Student: What is the target, and where does the binder sit on it?

Tutor: It is bacterial dihydrofolate synthase/folylpolyglutamate synthase, an enzyme of folate metabolism. The site comprises a beta strand near the start of the chain shown, with its adjoining loops and neighboring helices. The structures and binding effects, however plausible, are computed rather than measured.

Student: The target sequence is: MRTAPTILLDGAHNPHGMTATVTALQEEFAFSKLVGVLAVLGDKDAAGLLELLEPVLDSLVVTRNSSPRAMPAEELAALAREVFGPDRVEVAEEMPDAIESAVAQAETDVPGELAGVGVLITGSVVTVADARRLLKR

The starting design, a 91-residue minibinder, is: SPNYPIILDLTGPDTEHNLKVKADKDGNPIALIREPGGPFKKLDPFIPDSELDKALIKAGVISEDSSPEFKKNVRDIIRDMYNILLEQKNQ

The predicted pose of the binder on its target:
């Protein structure tokens, strides 16, 4: 039977913070599959964040958070497709759909010993705040 | 909603991961905080706002110059995640 994914909420929003996140993922966690949910504010170096995330994520769902300064989901998706390739990127216009998709992707059968399946929700403290409201339900 | 294992792990710009909220091996929520380069210690996330802010500033999770709204959001996230984990244990 599948193990429910571990959900990691992290507020990294620039390359220095994301480097710390990626390092912790590699040193503290042994995920066999890790799916990302990313939403960032429009003034952030999204390409830099994506480049740091690409080696550690299996796939990525891009979305927008509730900030009026949020980067539009399709703008972030265009950048994500350049870094990840289009086959590894899904776009969801709303956070609830993004989280559902990421959880579903993380729960997709992986043959053999599936241990440590995760979803990383990151890109802004606002993204984390929005996600926690959804997870409270 | 499905019950998922949840880990909150906060970093700020230019800092290490200095705050964690997760379930321990027994399923009990635990909050851990450190100053940069120091050891993790337990944090009670329900101490008064001003004391929690002081701990978060020392850890580099927020700064003194952070807006009141940002500081409140971070406090709310930490407390809410702790409570979500507590609710998960009690189900």

Taking that as the reference, what does I6M+D14F+T15K do to the binder?

Tutor: Predicted binding is weaker. Position 6 in the binder's first strand gains a more flexible side chain, while the following loop trades an acid for an aromatic ring and gains a positive charge. Neither design has a reliable placement on the target, so contacts cannot explain the result, and no single mutation can be blamed.

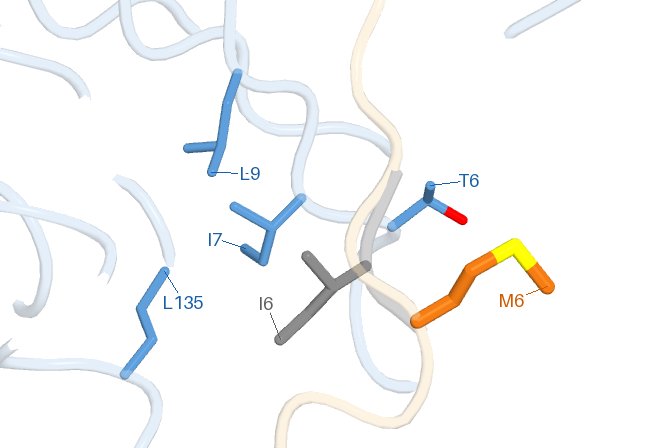
I6M is shown near target T6, I7, L9 and L135, with the old side chain gray, the new one orange and target residues blue. Dashes in these pictures mark polar contacts in a single prediction; a bond that most other predictions lack is treated as absent in the text.

Student: What about F70V, in the binder's second helix?

Tutor: Computed binding goes down. A large aromatic ring gives way to a small branched side chain that is less comfortable in helices. Either property might matter, but the binding geometry is too uncertain to say.

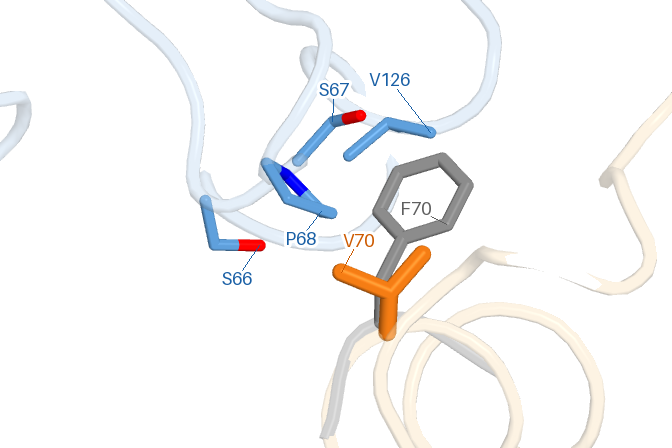
F70V appears with target S66, S67, P68 and V126, the old binder overlaid on the new pose.

Student: How does P5W+P13Y+D14L fare?

Tutor: The combination is predicted to diminish binding. The binder's loops lose two prolines and an acid in exchange for bulky, largely hydrophobic residues. Removing prolines could loosen those loops, though there is no dependable complex to support that inference.

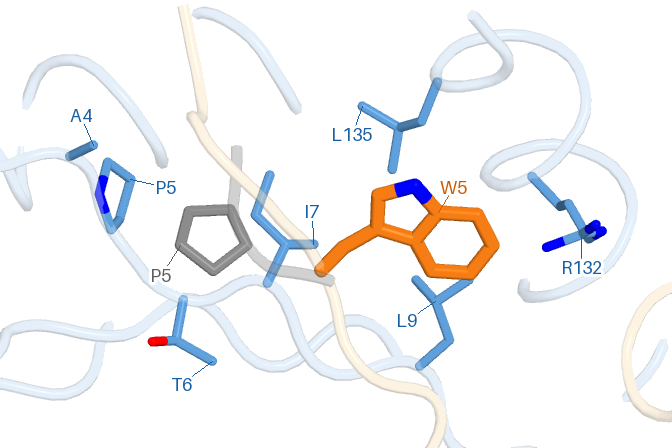
P5W is drawn with target residues including A4, P5, T6 and I7.

Student: And L8F, in the binder's first strand?

Tutor: Predicted affinity falls. Phenylalanine keeps the position hydrophobic but is larger and flatter than leucine. The binder's placement remains unresolved, leaving the cause open.

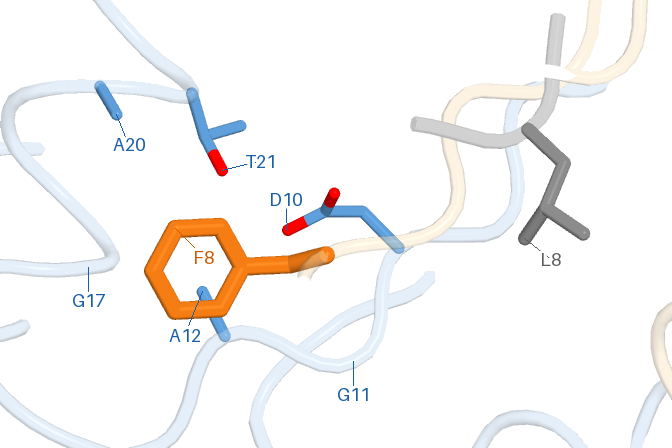
L8F is shown near target D10, G11, A12 and G17, with the old binder superimposed on the new pose.

Student: What happens with I77D?

Tutor: This design has weaker predicted binding. A hydrophobic residue in the binder's second helix becomes a short acid, which would be costly to bury. That is only general chemistry, since neither version docks convincingly.

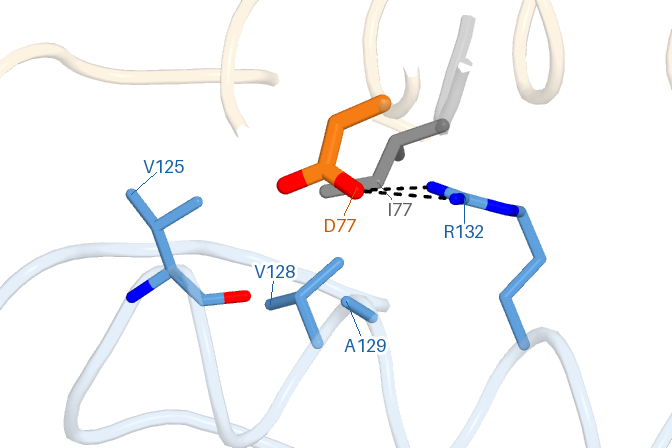
I77D is seen beside target V125, V128, A129 and R132.

Student: What does Y4V do?

Tutor: It lowers computed binding. The binder's opening loop loses an aromatic ring and its hydroxyl, again with no trustworthy contacts to interpret. The starting design is still the reference.

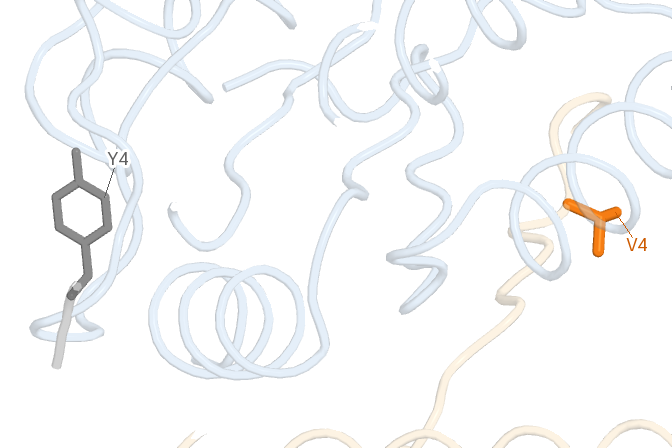
Y4V is shown with the old binder overlaid on the new pose and no target residue near enough to draw.

Student: How about T15G, in the loop after the binder's first strand?

Tutor: Predicted binding is stronger, and this design becomes the reference. The binder now adopts a well-defined position, with its G15 just grazing target H16 and A20. So little contact suggests an indirect benefit: glycine may let the loop bend more easily, or make room beside the target helix.

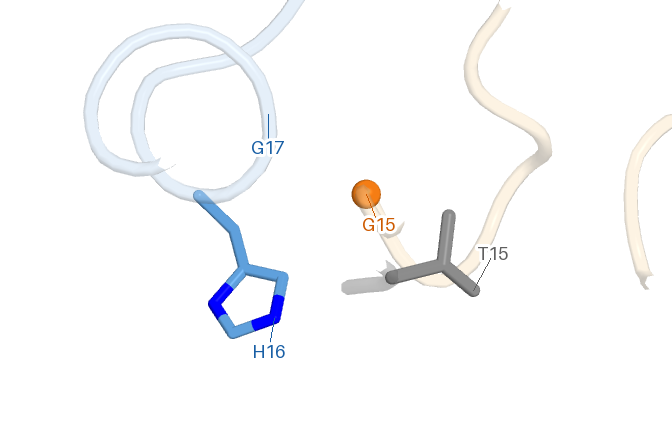
T15G is drawn next to target H16 and G17.

Student: With T15G carried forward, what comes of D80W?

Tutor: Computed binding goes down. In the reference, D80 on the binder's second helix lies against target R132 and K136 and forms salt bridges with both. Tryptophan cannot pair with those positive charges, and the complex becomes uncertain again. The acid probably helps hold this helix in place.

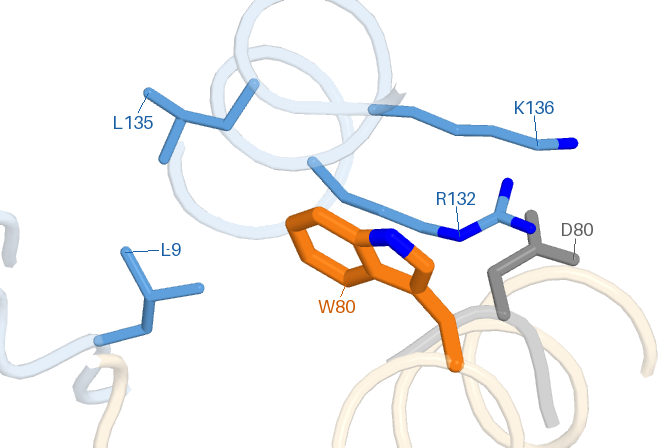
D80W appears with target L9, R132, L135 and K136.

Student: And D9F, in the binder's first strand?

Tutor: Predicted affinity rises sharply, making this the new reference. Binder D9 has a backbone hydrogen bond to the backbone of target L9. F9 keeps it, adds another to target G11, and rests its ring against target L8 and F29. A hydrophobic side chain likely suits that nonpolar patch far better than a charge, and the pairing between the strands also lengthens.

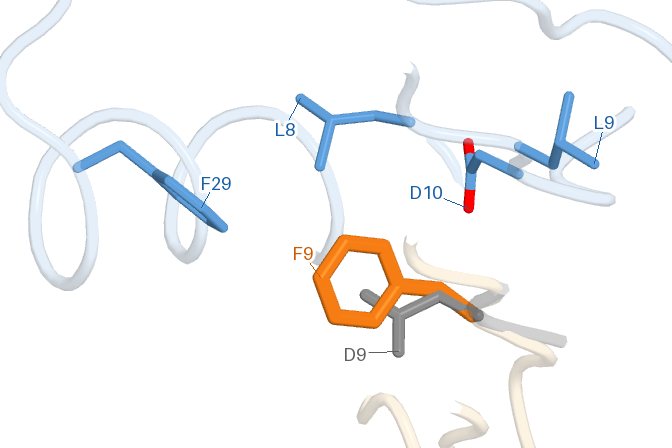
D9F is shown among target L8, L9, D10 and F29.

Student: What does D80Y do on that background?

Tutor: Predicted binding is much weaker. The tyrosine still touches target R132 and K136, and it hydrogen-bonds to the backbone of R132, but the salt bridges vanish. Elsewhere, binder H17 loses its hydrogen bond to target D10. Together with D80W, this suggests that aromatic bulk is a poor substitute for negative charge here.

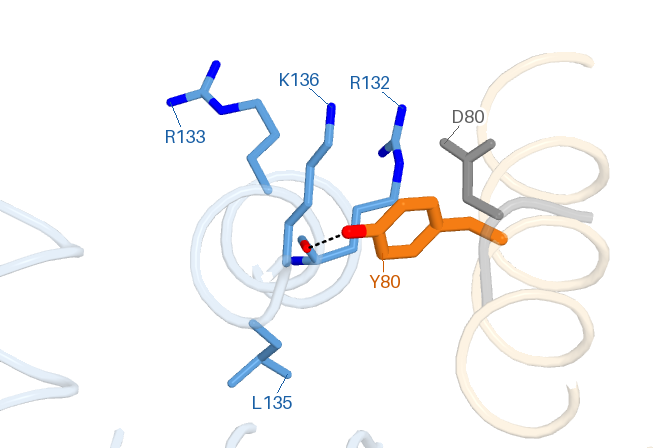
D80Y is drawn beside target R132, R133, L135 and K136.

Student: What about I84L, a turn further along that binder helix?

Tutor: Computed binding is essentially unchanged. Isoleucine contacts target L135 and K136, whereas leucine reaches only L135. Binder Y4 gains contact with target L135, while binder I6 loses target L9 and binder H17 loses its hydrogen bond to target D10. These shifts may roughly offset each other, and the reference keeps I84.

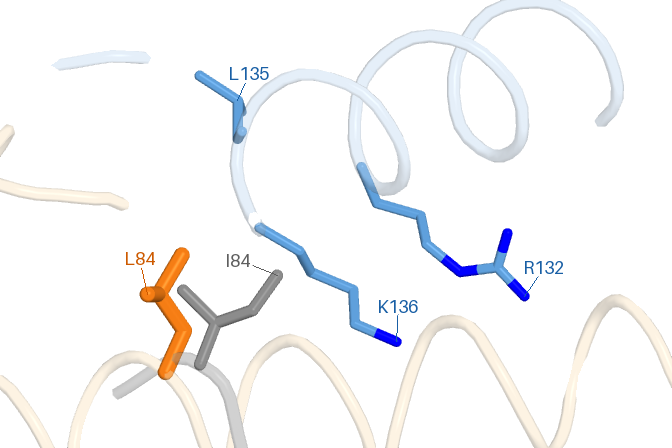
I84L is seen with target R132, L135 and K136.

Student: How does T11H, in the binder's first strand, turn out?

Tutor: It is predicted to boost binding greatly, and it is carried forward. Threonine only brushes target G17. Histidine fits against target G11, A12 and G17, and hydrogen-bonds to target D10 and the backbone of A12. Its longer reach and polar ring seem well matched to this loop's acid and exposed backbone. Binder H17 gives up its own bond to target D10, apparently an affordable trade.

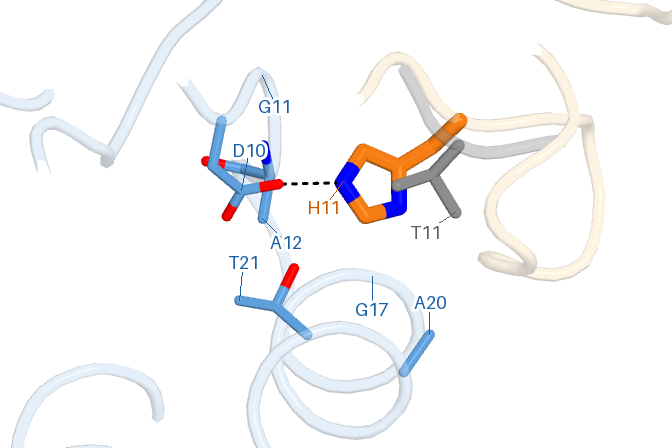
T11H is shown with target D10, G11, A12, G17, A20 and T21.

Student: What is the effect of Y4F+N73M+M81V?

Tutor: Computed binding goes up, and all three mutations enter the reference. In the binder's opening loop, F4 retains tyrosine's contacts with target A4, P5, I7 and V103 and adds L135, which binder I6 now touches too. In the second helix, N73 scarcely reaches target A129 and R133, whereas M73 settles against target V125, V126 and A129. Binder V81 keeps methionine's contact with target R132 but loses target L9.

Better coverage of hydrophobic surface is a plausible explanation, although the mutations arrive together and none can take the credit alone.

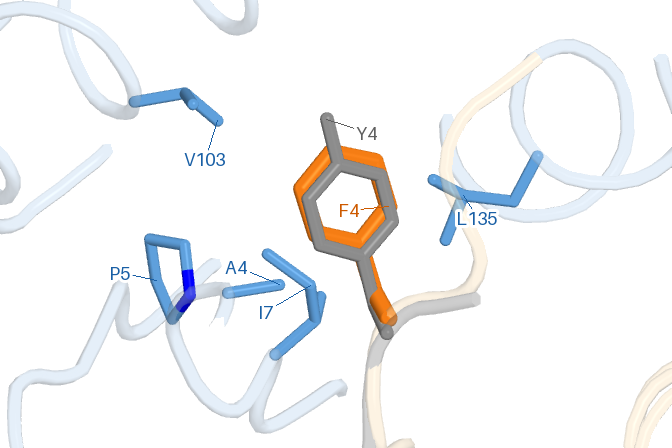
Y4F appears among target A4, P5, I7, V103 and L135.

Student: What happens when the binder carries L8Y?

Tutor: Predicted affinity falls. Like leucine, tyrosine contacts target L9, and it also reaches target V128. Binder D14 and G15 gain backbone hydrogen bonds to target H16, and binder H17 regains its bond to target D10, while binder V81 loses target R132. These changes are mostly gains, so they do not readily explain the decline. Since L8F also fares worse, an aromatic ring may fit poorly here. The reference keeps leucine.

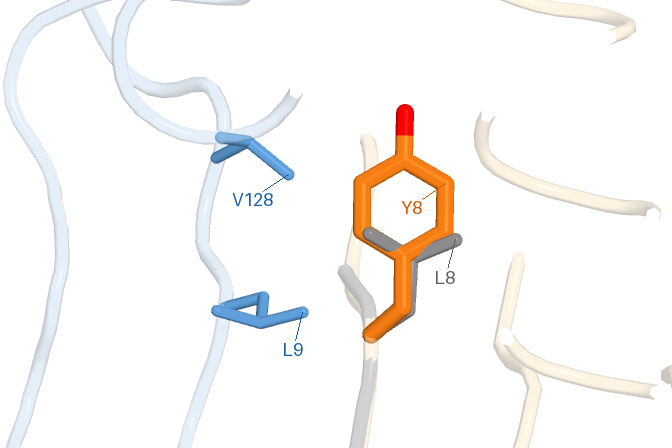
L8Y is drawn against target L9 and V128.

Student: And D80E?

Tutor: Predicted binding stays about the same. Glutamate preserves the salt bridges to target R132 and K136, though it no longer nestles against K136 as aspartate does. Set beside the two aromatic replacements, this suggests that charge matters more than exact length. The reference retains D80.

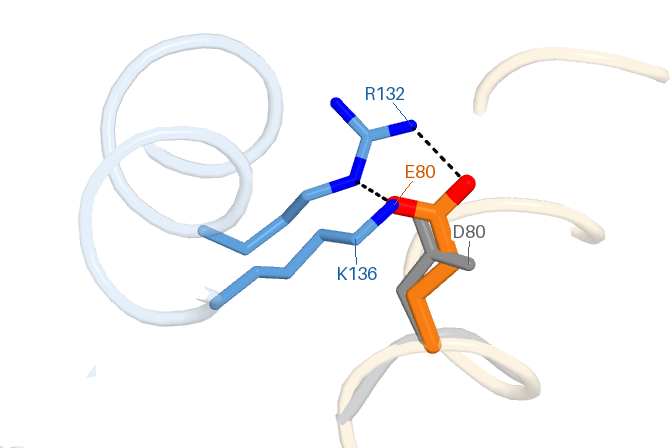
D80E is shown with target R132 and K136.

Student: What does F4I+P5K+K58E do?

Tutor: There is little change in computed binding, so the reference stands. Of the target residues that binder F4 touches, I4 keeps only I7. Binder K5 retains proline's contact with target T6 and its backbone hydrogen bond to target I7, but loses target A4. Position 58, in the binder's first helix, has no consistent contact with either charge. The contacts do not explain why the losses cost so little, and the mutations could be masking one another.

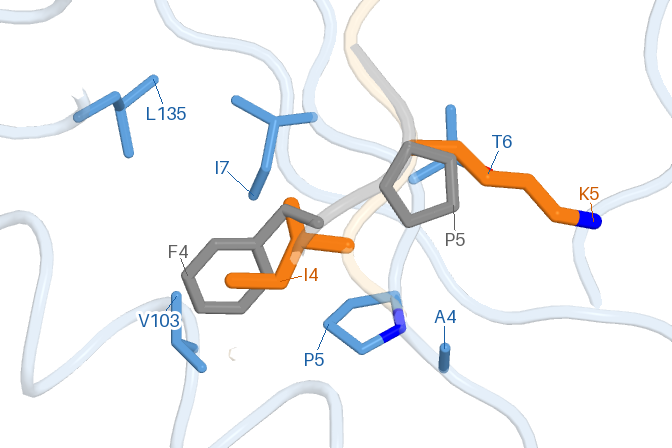
F4I+P5K is seen beside target A4, P5, T6, I7, V103 and L135.

Student: Which design is best overall?

Tutor: The one carrying Y4F+D9F+T11H+T15G+N73M+M81V. Its predicted binding is far stronger than the starting design's, and its interface is modelled with confidence. Its sequence is: SPNFPIILFLHGPDGEHNLKVKADKDGNPIALIREPGGPFKKLDPFIPDSELDKALIKAGVISEDSSPEFKKMVRDIIRDVYNILLEQKNQ

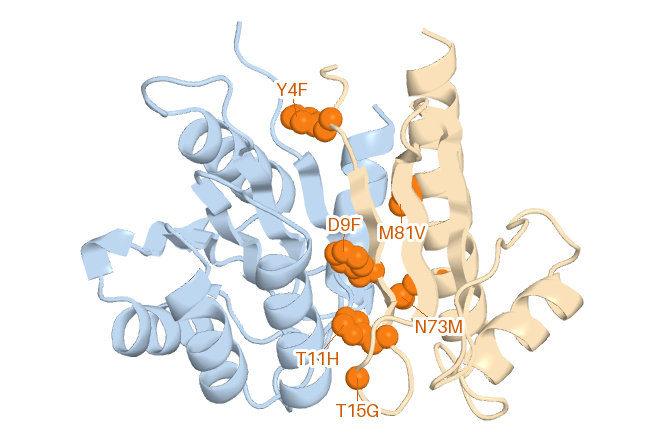
The whole final complex is shown with the target pale blue, the binder pale orange and side chains that differ from the start as orange spheres.

Student: So what does this target want from a binder?

Tutor: The predictions favor a strand that pairs with the target's own, with backbone hydrogen bonds from binder positions 5, 7 and 9 to target I7, L9 and G11. Along it, the clearest preferences are a hydrophobic ring at binder position 9, against target F29, and histidine at 11, bonding to target D10 and the backbone of A12. Glycine is favored at 15 in the following loop.

Hydrophobic side chains fill out the modelled interface: binder positions 4, 6 and 84 surround target L135, while 70, 73 and 77 cover the target helix from V125 to A129. Positions 4 and 84 appear to tolerate some variation. At binder position 80, the predictions favor either acid, facing target R132 and K136. They argue against aromatic residues at binder positions 8 and 80 and aspartate at 9, and, on less certain structural grounds, against aspartate at 77 or valine at 4 or 70.